# Fitting a minibinder to a Bacillaceae group-specific protein

An exposed β-strand poses a double chemical problem. A partner must replace the water around its backbone with well-aligned hydrogen bonds, while also accommodating the greasy and charged side chains nearby. Here a 93-residue minibinder faced such a site on a group-specific protein from Bacillaceae.

Target sequence, possibly one domain of the protein: MKPKRPDKPNLPSIASPLAPPPPLPPVPPPAPPTPPSPIPIPPKFDPCIPIDLCGNIFIQEVLVQPVVLWELGENLTALATISIYNSESSTDPITIEINSNSTHLITVLPGNTNSYTSKYIKSVKILPSSSQNPIYVEGKYCITGRILEK

Starting binder: DEDRELYQVIVRKDDQYVTIQAYTGQILSINYQSADNRVARPVYDENGEYLYGAGMTKEELSEIVDEAVRKLEESGEDELEFEYDDVDVIVRR

All structures were modeled, so every effect on binding should be read as a prediction rather than a measurement. Each design was made from, and compared with, the best one so far, called the baseline. Mutations always refer to the binder.

## A35Q and K58N

Binder Lys58, in the first helix, formed a salt bridge with target Glu71, while loop residue Ala35 had no steady contact. The pair of mutations was computed to be strongly unfavorable. Neither new residue engaged the target. The lost charge pairing was a plausible cause, although its effect was not isolated.

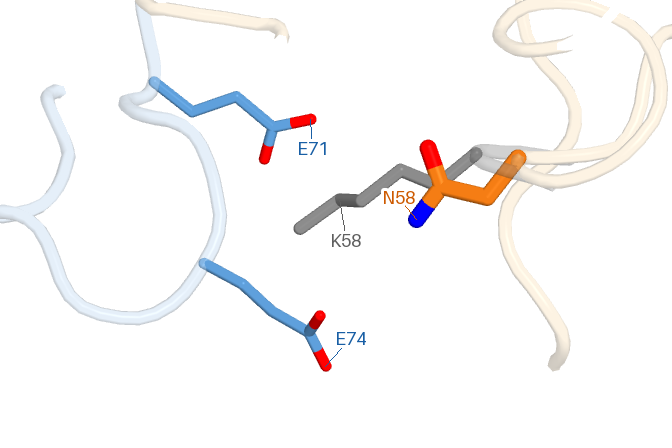
K58N near target Glu71 and Glu74, with the old side chain gray, the new one orange and target residues blue. Only one of the repeated predictions is pictured each time, with dashes for its possible hydrogen bonds; the text follows the consensus of the predictions, so the two can differ.

## I30F and N37D

Ile30, in the binder's third strand, paired its backbone with target Glu71, and the binder's loop residue Asn37 hydrogen-bonded to target Asn56. The computed effect was strongly unfavorable. No reliable binding arrangement emerged, so contacts could not identify the cause.

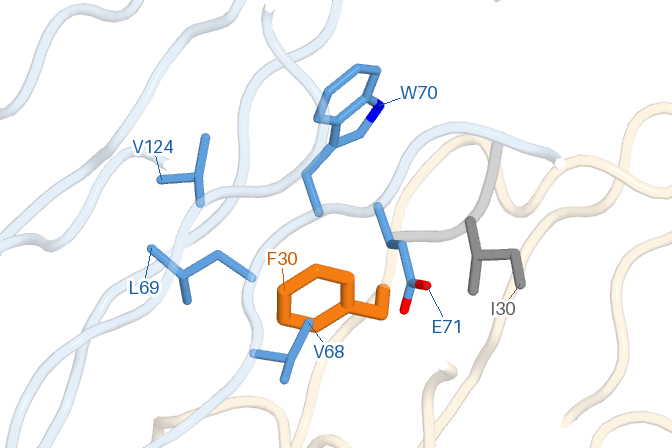
I30F laid onto the earlier pose, near target Leu69, Trp70 and Glu71.

## D3W and I30K

Binder Asp3 lay in a loop without lasting contacts, while Ile30 made its backbone bond to target Glu71. This design was computed to be unfavorable. Lys30 kept the bond and rested against that glutamate, but the binder shifted, perhaps at the cost of the contacts it lost with target Ile49, Leu76 and Glu149.

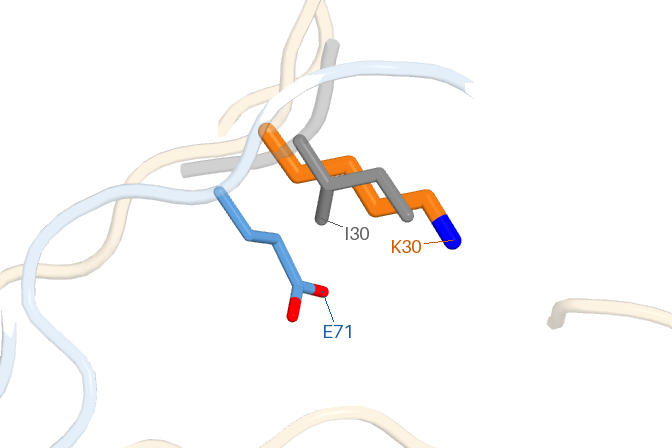
I30K beside target Glu71.

## D3N, R38F and V39Q

In the binder's loops, Asp3 was unengaged, Arg38 grazed target Phe58, and Val39 bonded to that residue's backbone while touching target Ile59. The mutations were computed to be unfavorable. Gln39 leaned on target Phe58 but lost both of valine's interactions, which may have loosened the loop.

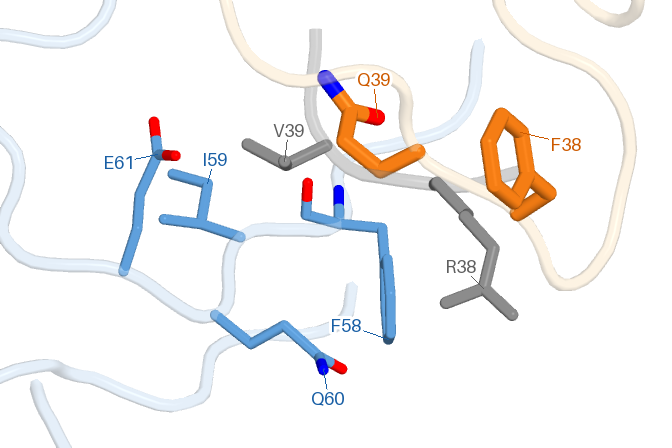
V39Q and R38F near target Phe58, Ile59, Gln60 and Glu61.

## L28I, D36Y and Y44V

The binder's strand residue Leu28 lay against target Ile49 and Leu76 and paired with the target's Gly73 backbone. In the binder's loop, Asp36 was free and Tyr44 touched target Gln65. Together the mutations were computed to be strongly unfavorable. The binder could not be placed with confidence, leaving the reason unknown.

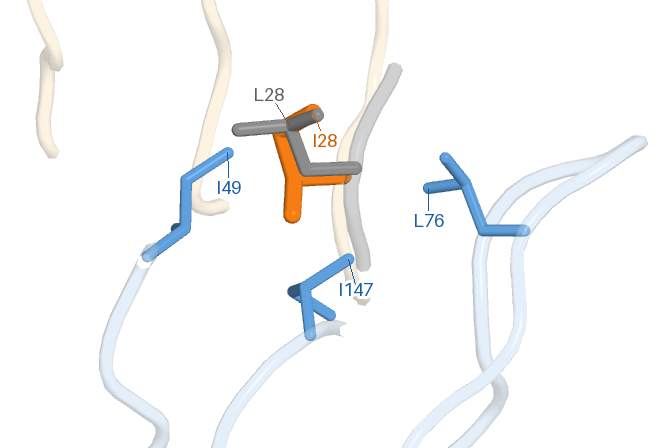
L28I near target Ile49, Leu76 and Ile147.

## N31Q and A35P

Binder Asn31, in the third strand, rested on target Leu53 and Trp70, while Ala35 had no stable partner. This design was computed to be favorable and became the baseline. Gln31 still touched target Leu53 and now hydrogen-bonded to the target's Tyr141 and Cys54 backbone. Its extra methylene probably brought the amide within reach, although Pro35 may have helped by stiffening the loop. Several neighboring contacts also rearranged.

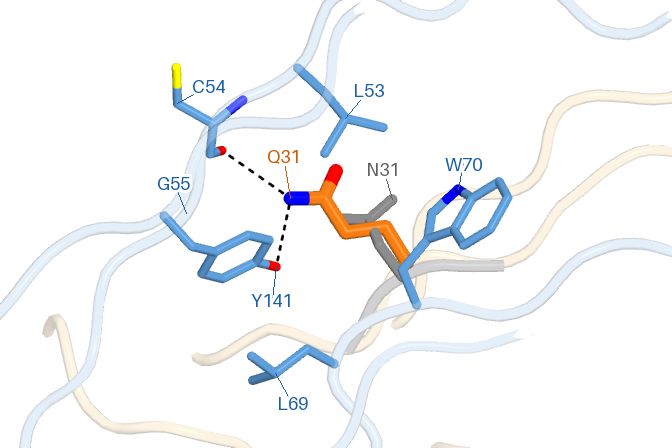
N31Q among target Leu53, Cys54, Trp70 and Tyr141.

## I30F and V39P

With Gln31 and Pro35 carried forward, binder Ile30 both bonded to and rested on target Glu71, and Val39 touched target Ile57 and Val67. Replacing both was computed to be about neutral, and the baseline stayed. Phe30 and Pro39 preserved those contacts, and the proline also reached target Leu69. Gains and losses elsewhere may have balanced.

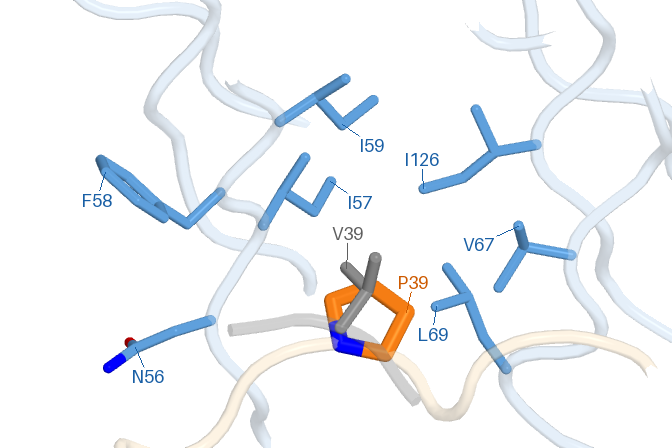
V39P near target Ile57, Val67 and Leu69.

## I27T, L28Q and N37H

Binder Ile27 skimmed target Gly73 and Leu76, Leu28 covered target Ile49 and Leu76, and Asn37 bonded to target Asn56. The computed outcome was strongly unfavorable. Thr27 and Gln28 retained the old contacts, but His37 lost the hydrogen bond. That loss, or placing glutamine's polar amide against hydrocarbon, could explain the penalty.

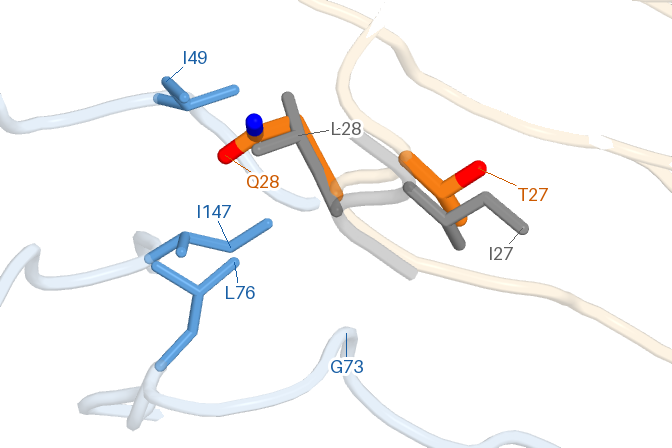
L28Q and I27T near target Ile49, Gly73 and Leu76.

## Y23Q, R38Y and Y44S

Binder Tyr23, in the second strand, touched target Ile49, Arg38 lay on target Phe58, and Tyr44 touched and hydrogen-bonded to target Gln65. This combination was computed to be unfavorable. Tyr38 kept its partner, but Gln23 scarcely reached the target and Ser44 disengaged, suggesting that the original tyrosines supplied useful surface.

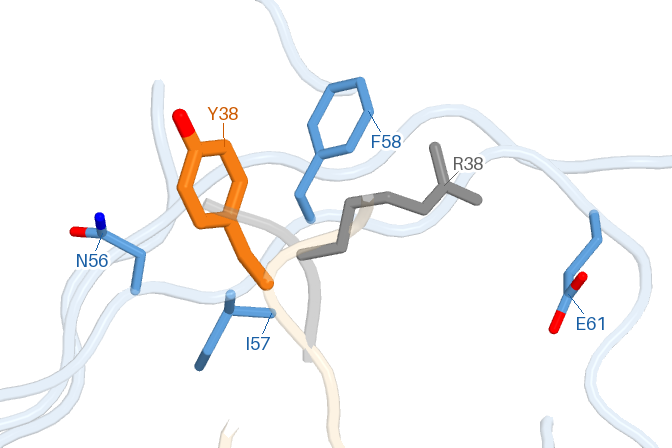
R38Y near target Asn56, Ile57, Phe58 and Glu61.

## Q31D, Y32H and V39W

Binder Gln31 bonded to target Cys54 and Tyr141, its strand neighbor Tyr32 contacted target Val68, Leu69 and Glu71, and Val39 touched target Ile57 and Val67. The design was computed to be strongly unfavorable. Asp31 merely touched target Trp70, His32 lost target Glu71, and Trp39 moved to target Phe58 and Glu61. Aspartate is shorter than glutamine and lacks its side-chain donor, which probably contributed.

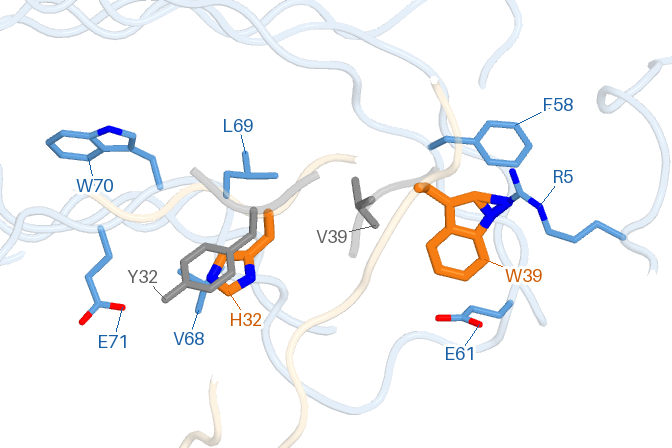
V39W and Y32H near target Phe58, Glu61, Val68 and Glu71.

## L6E, Y32L and Y52L

The binder's loop residues Leu6 and Tyr52 touched target Ile49 and Glu71, respectively, and binder Tyr32 hydrogen-bonded to the same glutamate. The result was computed to be unfavorable. Glu6 and Leu52 made only glancing contacts, while Leu32 retained just target Val68 and the backbone bond to target Leu69. Reduced packing was a possible cause.

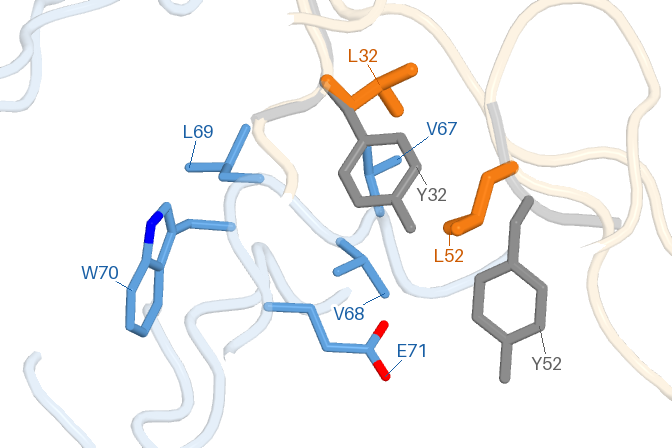
Y32L and Y52L near target Val68, Leu69 and Glu71.

## Y32Q and E67L

Binder Tyr32 paired its backbone with target Leu69, whereas Glu67, in the binder's first helix, had no lasting contact. These mutations were computed to be strongly unfavorable. The binder adopted a different pose, with Gln32 bonding to target Val68 instead. The altered strand pairing may have mattered more than the missing ring itself.

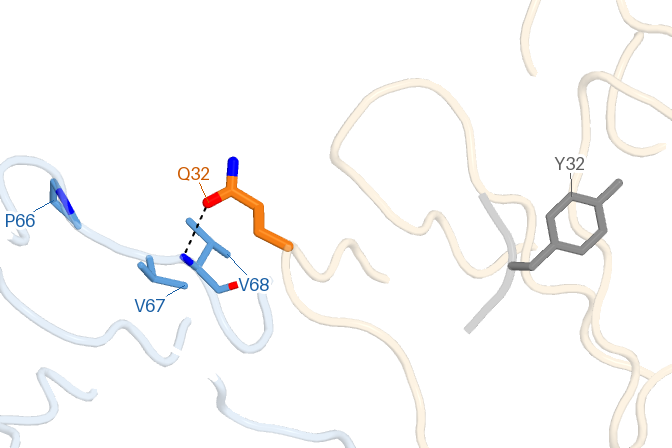
Y32Q near target Pro66, Val67 and Val68, with the old binder laid onto the new pose.

## Q26L and A40E

The binder's strand residue Gln26 brushed target Glu74 and Leu76, and its loop residue Ala40 brushed target Val67. Their replacement was computed to be unfavorable. Leu26 made no steady contact, and Glu40 grazed target Gln60 and Glu61. Repulsion between the glutamates may have disturbed the loop, which lost interactions with target Asn56 and Ile57.

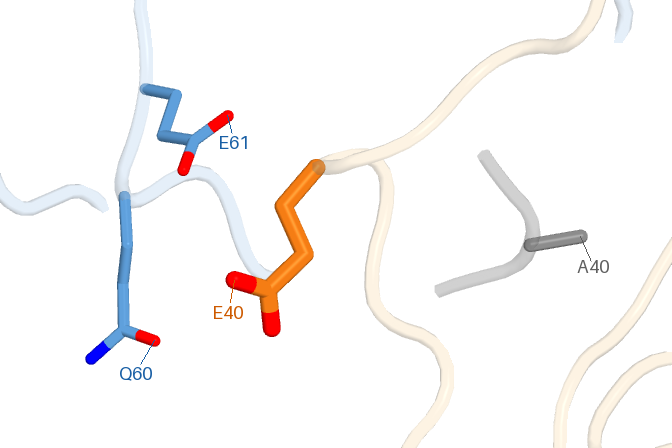
A40E near target Gln60 and Glu61, with the old binder laid onto the new pose.

## L28I and S29D

Binder Leu28 covered target Ile49 and Leu76, and the adjacent Ser29 touched target Trp70. The computed effect was roughly neutral, so neither mutation was kept. Both new residues held those contacts and reached target Ile147, and Asp29 hydrogen-bonded to target Trp70. Isoleucine apparently supplied adequate hydrophobic cover in this setting.

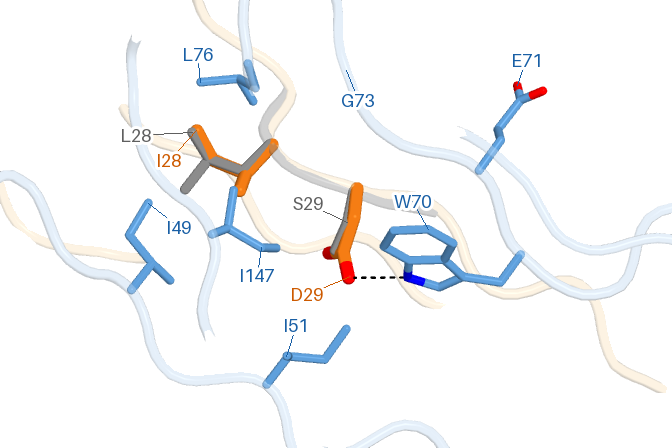
L28I and S29D near target Ile49, Trp70, Leu76 and Ile147.

## I30H and N37Q

Binder Ile30 lay against target Glu71, and Asn37 hydrogen-bonded to target Asn56. This pair was computed to be unfavorable. His30 kept only its backbone bond, while the longer Gln37 made no hydrogen bond. Thinner packing around target Leu69 and Glu71 may also have contributed.

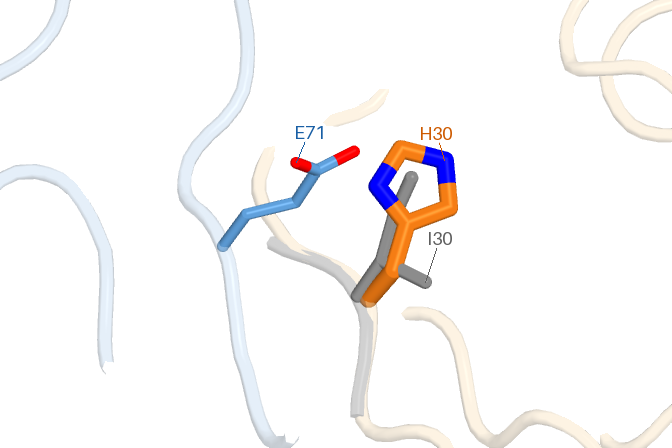
I30H beside target Glu71.

## L28A and V39Q

Both binder residues met hydrophobic partners, Leu28 at target Ile49 and Leu76, and Val39 at target Ile57 and Val67. Mutating them was computed to be unfavorable. Ala28 retained only the backbone bond to target Gly73, and Gln39 hardly touched the surface. Less nonpolar area was probably buried.

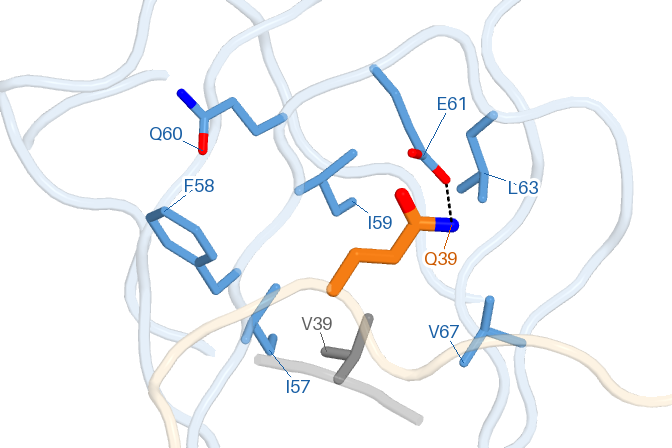
V39Q near target Ile57, Phe58 and Val67.

## S29V and V39P

Binder Ser29 rested on target Trp70, and Val39 on target Ile57 and Val67. The design was computed to be unfavorable. Val29 stayed on the tryptophan, Pro39 switched to target Phe58, and binder Leu6 left target Ile49. These contacts offered no clear explanation.

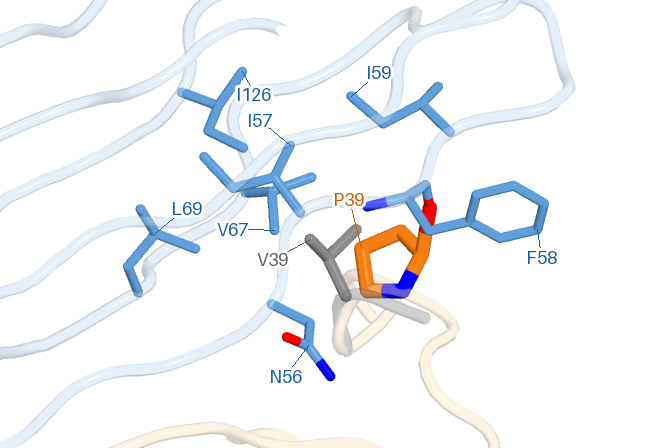
V39P near target Ile57, Phe58 and Val67.

## Y32Q, V39P and K71L

Binder Tyr32 contacted target Val68, Leu69 and Glu71, Val39 touched target Ile57 and Val67, and the binder's helical Lys71 had no steady partner. The combination was computed to be favorable and became the baseline.

The pose shifted, with Gln32 keeping only the backbone bond to target Leu69 and Pro39 settling against target Phe58 and Gln60. Binder Ala40 gained a backbone bond to target Phe58, and binder Asp36 replaced Asn37 in bonding to target Asn56. A better-seated loop may have outweighed the lost tyrosine contacts. Since Y32Q and V39P had each appeared in designs without a predicted gain, the benefit seemed to depend on context.

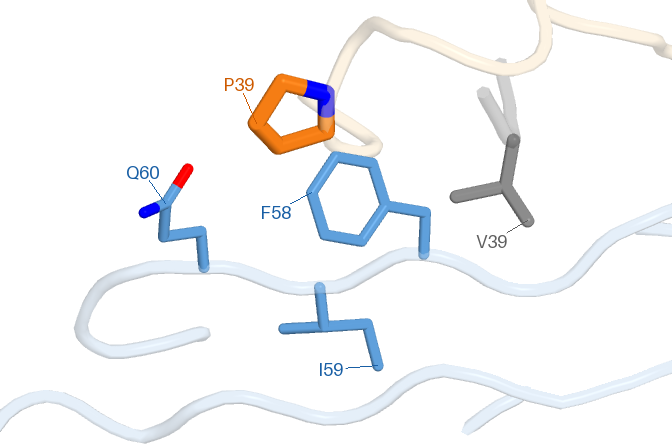
V39P near target Phe58, Ile59 and Gln60, with the old binder laid onto the new pose.

## The resulting binder

This last design was the best overall, carrying N31Q, Y32Q, A35P, V39P and K71L. Relative to the start it was computed to be strongly favorable, and its interface was predicted with confidence.

Final binder: DEDRELYQVIVRKDDQYVTIQAYTGQILSIQQQSPDNRPARPVYDENGEYLYGAGMTKEELSEIVDEAVRLLEESGEDELEFEYDDVDVIVRR

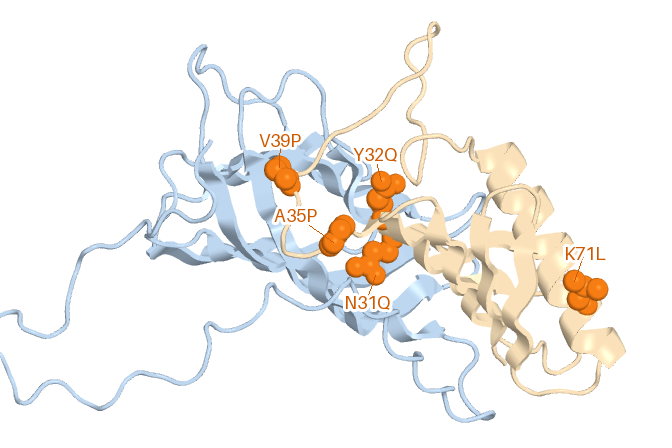
The final complex, with the target pale blue, the binder pale orange and side chains that differ from the start as orange spheres.

## What this target wanted from a binder

The predictions favored a strand whose positions 28, 30 and 32 paired with the backbone of target Gly73, Glu71 and Leu69. Along it, they favored leucine or a similar aliphatic residue at 28 and glutamine at 31, long enough to reach target Cys54 and Tyr141.

In the binder's following loop, the best model combined proline at 39 with a small, backbone-bonded alanine at 40 and a polar partner for target Asn56. Binder Leu6, Tyr23, Pro42, Tyr44 and Tyr50 supplied surrounding packing, while binder Arg4, Arg41 and Lys58 met target Glu149, Glu61 and Glu71.

The predictions argued against small or polar residues at binder position 28, acids at 31 or 40, glutamine or tryptophan at 39, and removing Lys58 or the tyrosines at 23 and 44. Because every design combined mutations, each of these preferences remained an inference.